The binder covers a surface made of hydrophobic helical side chains and the loops around them, including one loop that presents a lysine, a tryptophan and a leucine. This surface belongs to a glycosyltransferase family 8 protein from Thermothielavioides terrestris. All structures and outcomes here are computed rather than measured.

Target sequence: MPRAYWLYPQEKKLASHIVLLQPSATEFARVMDAVRDAAPGDYDMEILNRLYGDSALVLPHRPYALLTREYFREPWNHSHYLGSDREQWDPVAVYSEAKYLHFSDWPMPKPWLPADEELRLQVQPKCYVNDGGVESCAERELWNGWRNEFKERRKRVCGTGT

Starting minibinder, 70 residues: SNTAEVDDGGVAIPSPDRSSLLVFTPDAVAQVLLDDVSFDEDRDVDALLPVVDESGRVVLRPVTIRIRKQ

A model of the two together, with the target as the first chain:
């Protein structure tokens, strides 16, 4: 399970986006006990952290836990993702190194759900003027491209949907 | 409770926005994407769970997930 980098270090929770488990009757019984004991605010991430938070192999977050929401932060506000105040944010390089991308863009719905074009235009990532005085929209272009690619891949796998 | 029952004795745990279910059975773990995030009415969701059979092959097992009005 990768680190939930957006909560770290205040919270040491692992992200539930990627989990590698071997199913067994023993692990299933542990899951059922954790569900029985769950609080009303406990969702998949809370339950998995209760079961495995202290025992799971912690994966690096840059390959395995990149959120699409990271691309909404100001260009100077990525040190929690980068793990350093000294590394410059490069949205193209960050995406190229990632192996997994998680859609987390509230109030924008997940890419498999219907979405209003007006909402997308309203909430999409901003463009910024870089140190050379040139406007960059790399975050916006990448983010819109990810959502379009997800929809295109879903059509290929599931056929034409409405 | 935030959980839904699976017809063969498993459990399904929703994501906070209810766009997906994390499904556990004795022999499978899977994420099921939902195209309807409403839990305002009772409904059944059909899904295929990847399971390993006795020969070690992955097969798809149909299940019904019972979502109940909250």

The binder's second strand lays V11, I13 and P14 across target M32, V35, Y43, D44 and I47. Its third strand sets F24 against target L21, F28 and V31, while its fourth strand and nearby loops reach target W112 and L113. Each trial mutates the template, meaning the best binder so far, and is compared with it.

## Trial 1: positions 13 and 15

With I to V at position 13 and S to F at position 15, predicted affinity falls sharply. Binder I13 normally rests against target V35, Y43, D44 and I47, while loop residue S15 only grazes target Y43 and D44. The variant has no reliable pose, so lost packing at 13 and crowding at 15 are both just possibilities.

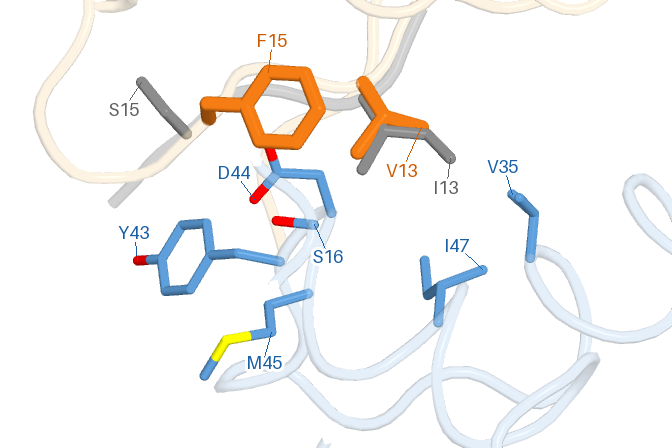
I to V at position 13 and S to F at position 15, overlaid on the template pose near target V35, Y43, D44 and I47, with old side chains gray, new ones orange and target residues blue. Throughout, dashed lines are the polar contacts of just the one model drawn; only those that persist from model to model count as bonds in the text.

## Trial 2: positions 2 and 24

If the binder takes on N to V at position 2 and F to L at position 24, its engagement will likely be impaired. Valine loses the hydrogen bond from binder N2 to the backbone of target P40. Leucine hardly reaches target L21, F28 and V31, where the phenyl ring packs. Either loss could matter.

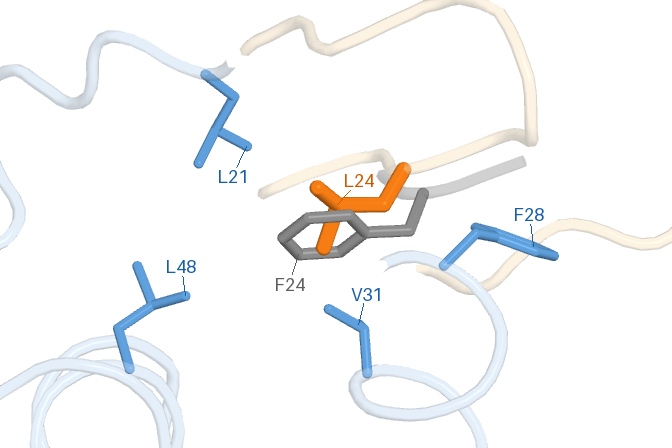
F to L at position 24, with target L21, F28, V31 and L48.

## Trial 3: positions 26 and 34

After P to S at position 26 and L to Y at position 34, the modelled interface is much less stable. In the template's loops, P26 leans on target F28 and the L34 backbone hydrogen-bonds to target W112. The variant cannot be placed confidently. Serine may loosen its loop, or tyrosine may fit poorly.

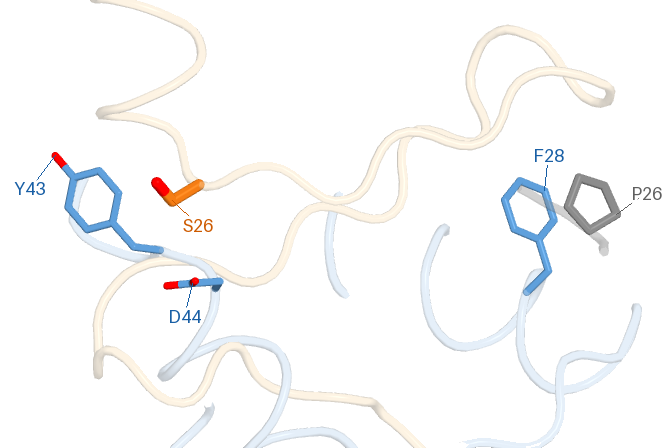
P to S at position 26, overlaid on the template pose, with target F28, Y43 and D44.

## Trial 4: position 13

With I to R at position 13, computed affinity drops steeply. No dependable pose remains. Although target D44 offers a nearby negative charge, the isoleucine also lies against target V35 and I47, and a long, charged side chain probably suits that hydrophobic spot badly.

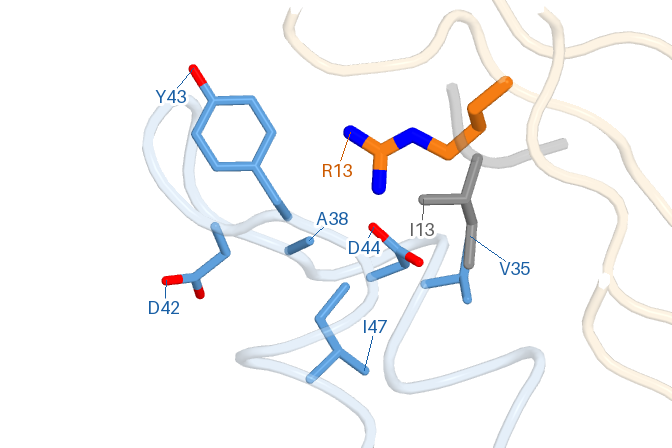
I to R at position 13, with target V35, Y43, D44 and I47.

## Trial 5: positions 11 and 26

If the binder takes on V to I at position 11 and P to W at position 26, its engagement is expected to be severely impaired. Template V11 sits on target M32 and V35, and template P26 on target F28. Both replacements add bulk against the same helix and may crowd it, though the pose is too uncertain to tell.

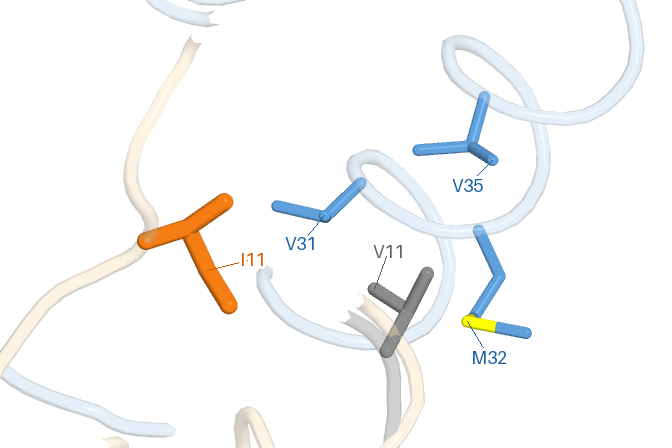
V to I at position 11, overlaid on the template pose, with target V31, M32 and V35.

## Trial 6: positions 3 and 33

The modelled interface after T to N at position 3 and L to F at position 33 is about as stable as before. Phenylalanine meets target W112 as leucine does, suggesting that either hydrophobic side chain can serve. Binder position 3 loses target V35, and the hydrogen bonds from binder N2 and S19 disappear without an evident net cost. The template stays unchanged.

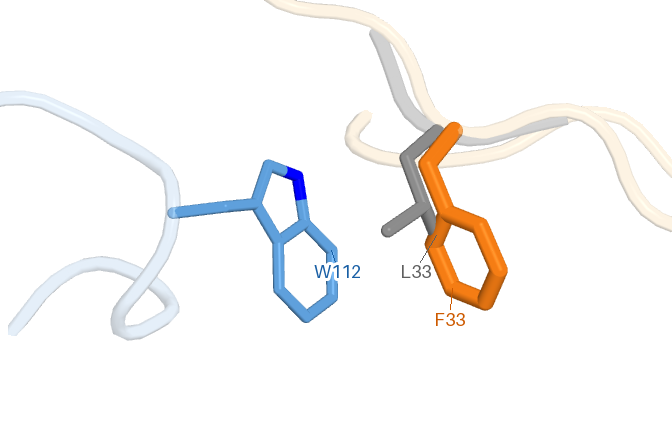
L to F at position 33, beside target W112.

## Trial 7: positions 2 and 27

With N to D at position 2 and D to S at position 27, predicted affinity falls. Aspartate's side chain cannot donate the hydrogen bond to target P40, and serine gives up a faint contact with target P23. Elsewhere, binder D17 gains a salt bridge to target K110, binder S19 shifts from target W112 to K110, and binder D35 replaces V37 on target L113. These gains apparently fail to cover the losses.

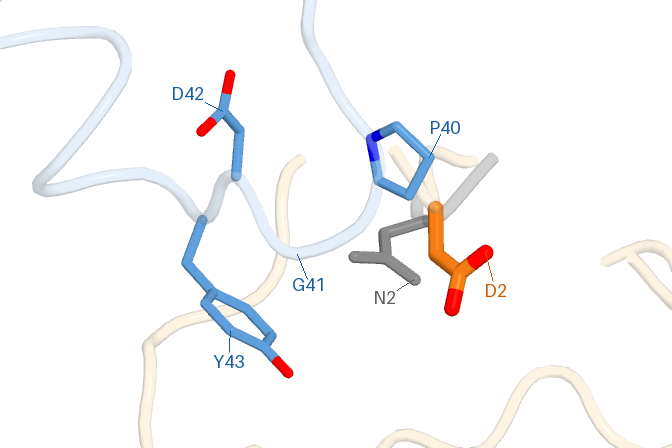
N to D at position 2, with target P40, G41, D42 and Y43.

## Trial 8: positions 29 and 33

Given V to D at position 29 and L to K at position 33, engagement is predicted to suffer greatly. These fourth-strand residues normally cover target L21 and W112, respectively. The variant finds no convincing pose, plausibly because burying charges against nonpolar side chains is costly.

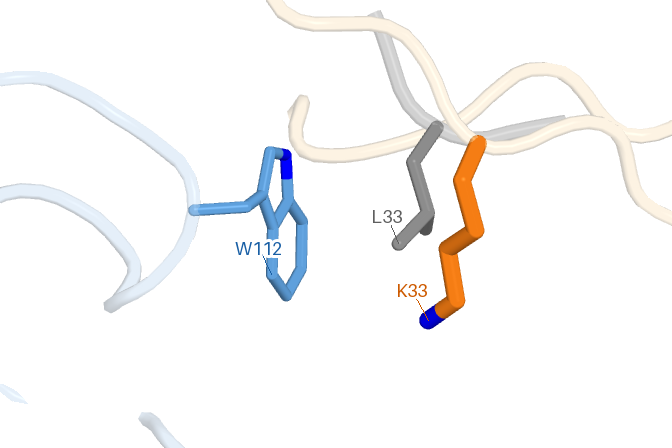
L to K at position 33, overlaid on the template pose, beside target W112.

## Trial 9: positions 15 and 29

After S to N at position 15 and V to F at position 29, the interface is predicted to be more stable. Binder F29 keeps target L21 and extends to V19, while binder N15 only brushes target Y43, D44 and K110. Binder S19 also gains contact with target K110, and binder P26 forms a backbone hydrogen bond with target S24. Wider hydrophobic coverage is a reasonable explanation, but neither mutation is tested alone. Both enter the template.

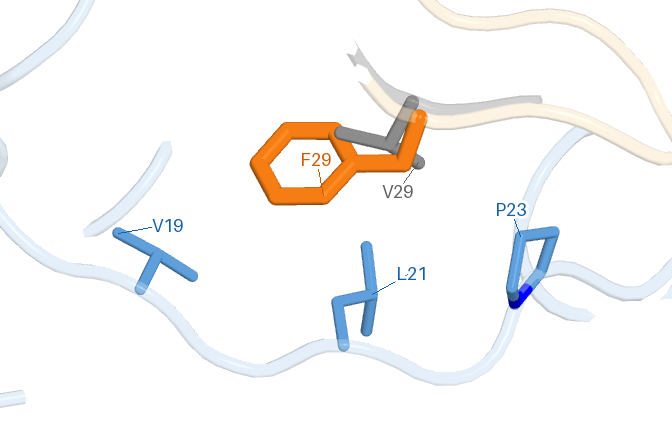
V to F at position 29, with target V19, L21 and P23.

## Trial 10: positions 29 and 37

With F to V at position 29 and V to F at position 37, computed affinity falls a long way, leaving no trustworthy pose. The reversion removes the ring that reaches target V19, and the new ring may be too large where binder V37 meets target L113. Their effects cannot be separated.

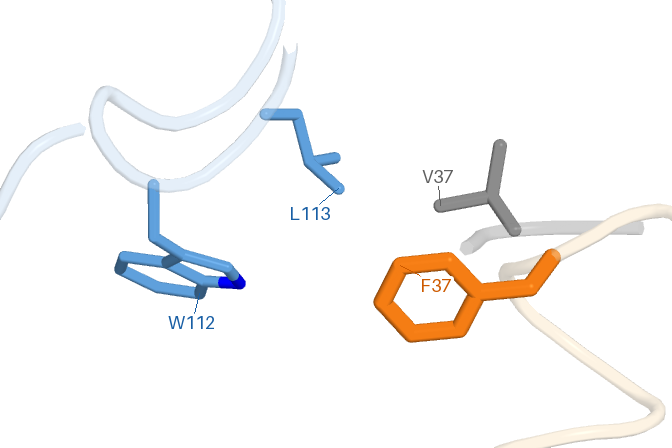
V to F at position 37, overlaid on the template pose, with target W112 and L113.

## Trial 11: positions 10 and 24

If the binder takes on G to N at position 10 and F to L at position 24, its predicted engagement is heavily impaired. Template G10 skims target F28, which template F24 also contacts. Adding a side chain at one site while shrinking the other may spoil the fit around that ring, but the variant's placement is uncertain.

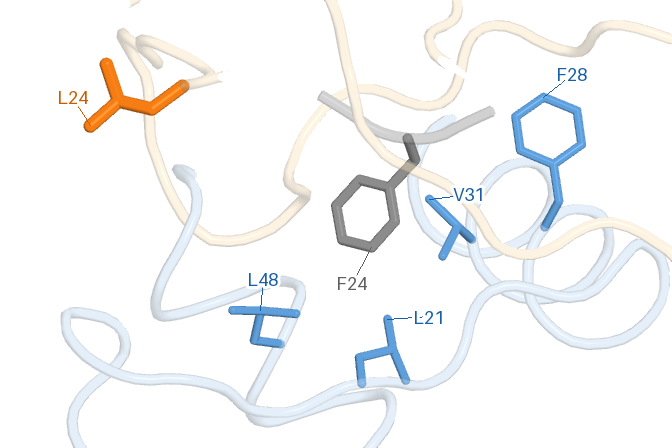
F to L at position 24, overlaid on the template pose, with target L21, F28, V31 and L48.

## Trial 12: positions 3 and 13

The computed interface after T to I at position 3 and I to L at position 13 is less stable. Binder position 3 still touches target V35. Leucine at 13 keeps target D44 and I47 but loses V35 and Y43, and binder P14 and L22 come away from target Y43 and L48. Since leucine and isoleucine are the same size, branching may matter here.

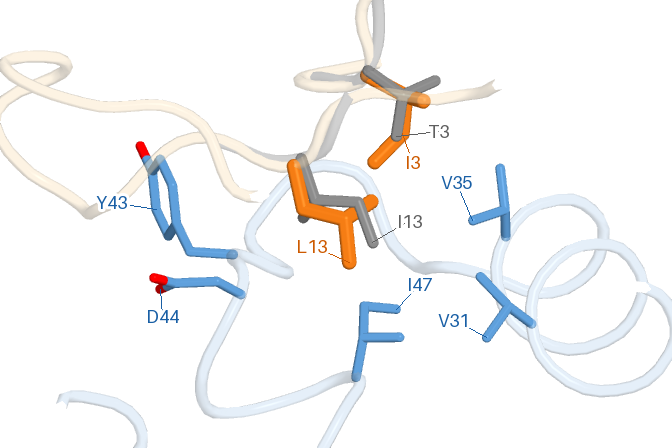
I to L at position 13 and T to I at position 3, with target V35, Y43, D44 and I47.

## Trial 13: positions 13 and 14

With I to F at position 13 and P to A at position 14, predicted affinity plunges. The ring reaches target V31 and retains V35, D44 and I47, and alanine preserves the template's backbone hydrogen bond with target D44. However, both positions lose target Y43, and binder S19 loses target K110. The altered strand may seat less well despite its new contact.

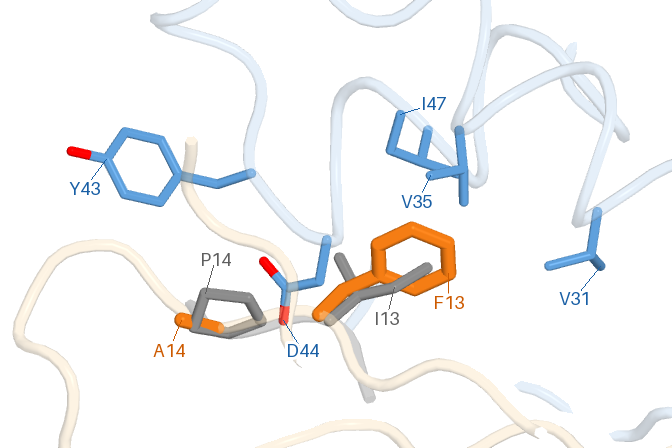
I to F at position 13 and P to A at position 14, with target V31, V35, Y43, D44 and I47.

## Trial 14: position 9

With G to N at position 9, engagement is expected to be greatly impaired, and no reliable pose emerges. The glycine makes only glancing contact with target F28, so contacts do not explain the result. The binder may need glycine's backbone freedom here.

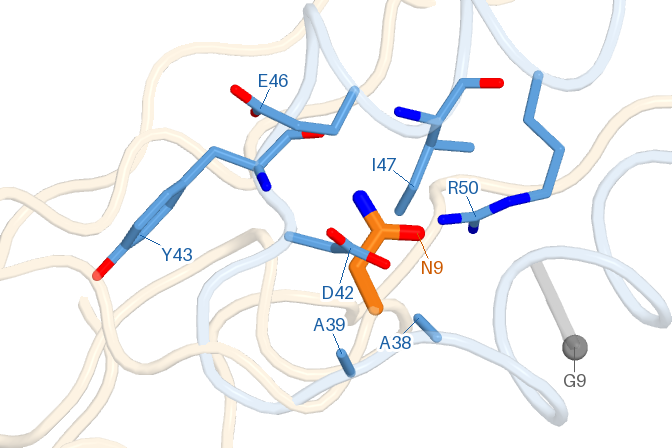
G to N at position 9, overlaid on the template pose, with target residues including D42, Y43, E46 and I47.

## Trial 15: position 3

After T to A at position 3, the modelled interface is more stable. Both side chains rest on target V35 from the first strand, so the contacts offer no clear reason. A small nonpolar group may simply settle more easily against valine. Alanine joins the template.

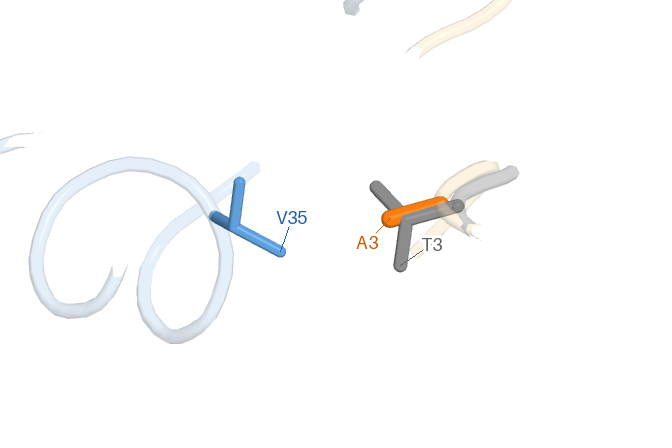
T to A at position 3, beside target V35.

## Trial 16: position 11

With V to A at position 11, computed affinity drops sharply. Alanine still touches target M32 and V35, but binder F24 loses target F28, and binder P26 loses its hydrogen bond with target S24. Valine's bulk may therefore help position neighboring parts of the binder along the helix.

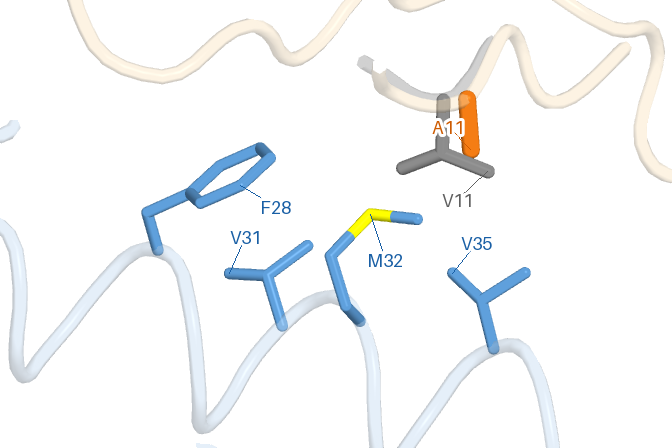
V to A at position 11, with target F28, V31, M32 and V35.

## Trial 17: positions 11 and 27

If the binder takes on V to I at position 11 and D to M at position 27, its engagement is predicted to be far weaker, with no settled pose. Template D27 only grazes target P23, whereas template V11 lies against target M32 and V35. This second setback involving isoleucine at 11 suggests limited room, although each time another mutation accompanies it.

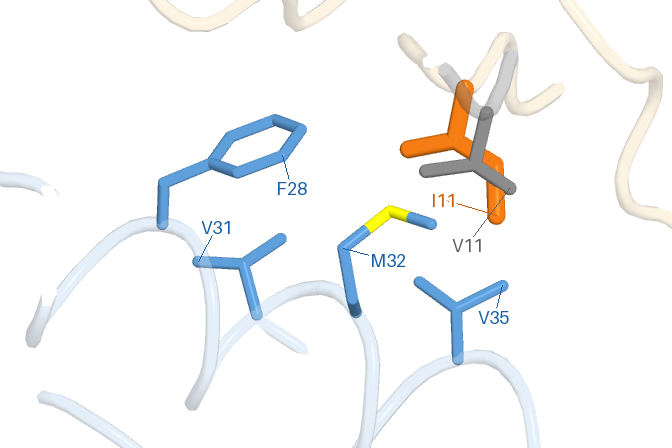
V to I at position 11, with target F28, V31, M32 and V35.

## Trial 18: positions 14 and 19

The interface after P to F at position 14 and S to D at position 19 is predicted to be more stable. Binder D19 keeps serine's contacts with target K110 and W112 and adds a salt bridge to that lysine, as does binder D17. Binder F14 retains the backbone bond with target D44 but gives up Y43, while binder F24 gains target L48. Charge pairing plausibly helps, though neither mutation is isolated. Both are kept.

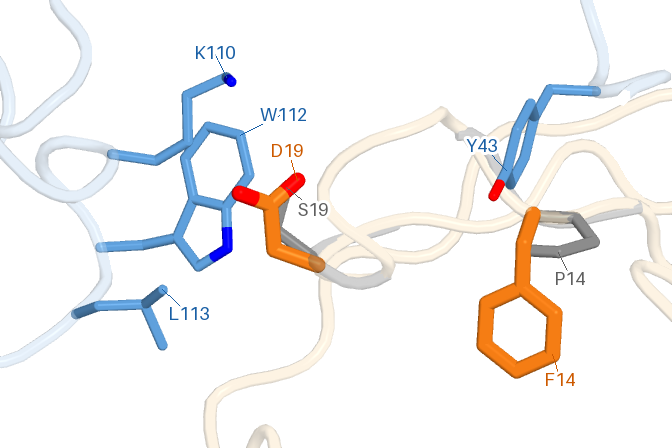
S to D at position 19 and P to F at position 14, with target Y43, K110, W112 and L113.

## The resulting binder

The best design overall is: SNAAEVDDGGVAIFNPDRDSLLVFTPDAFAQVLLDDVSFDEDRDVDALLPVVDESGRVVLRPVTIRIRKQ

It carries A3, F14, N15, D19 and F29, and is predicted to bind far better than the starting design. Its confidently modelled interface also includes a salt bridge from binder D35 to target R154.

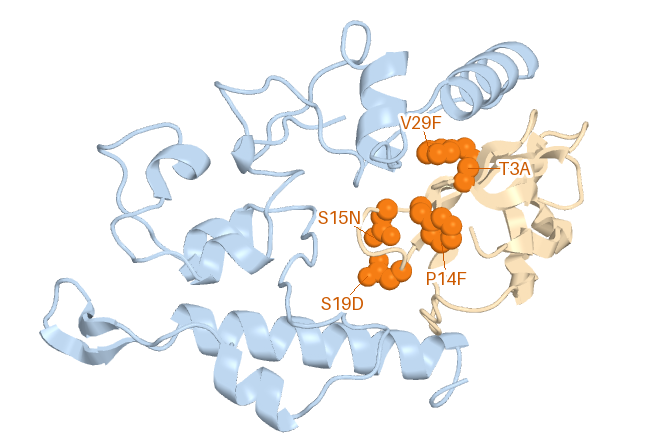
The whole final complex, with the target pale blue, the binder pale orange and side chains that differ from the start as orange spheres.

The predictions favor a closely fitted hydrophobic center: binder V11 on target M32 and V35, binder I13 between target V35 and I47, and aromatic rings at binder positions 24 and 29 over target V19, L21, F28 and V31. Around it, they favor alanine at binder position 3, glycine at 9, a hydrogen bond donor at 2, nonpolar side chains at 33 and 37 for target W112 and L113, and acidic ones at 17 and 19 for target K110. Backbone hydrogen bonds from binder positions 14, 19, 26 and 34 complete the interface.

The clearest things to avoid, each tested alone, are arginine at 13, alanine at 11 and asparagine at 9. Paired mutations argue more tentatively against reshaping 13, enlarging 11 or 37, shrinking 24, replacing the proline at 26, or putting charges at 29 and 33.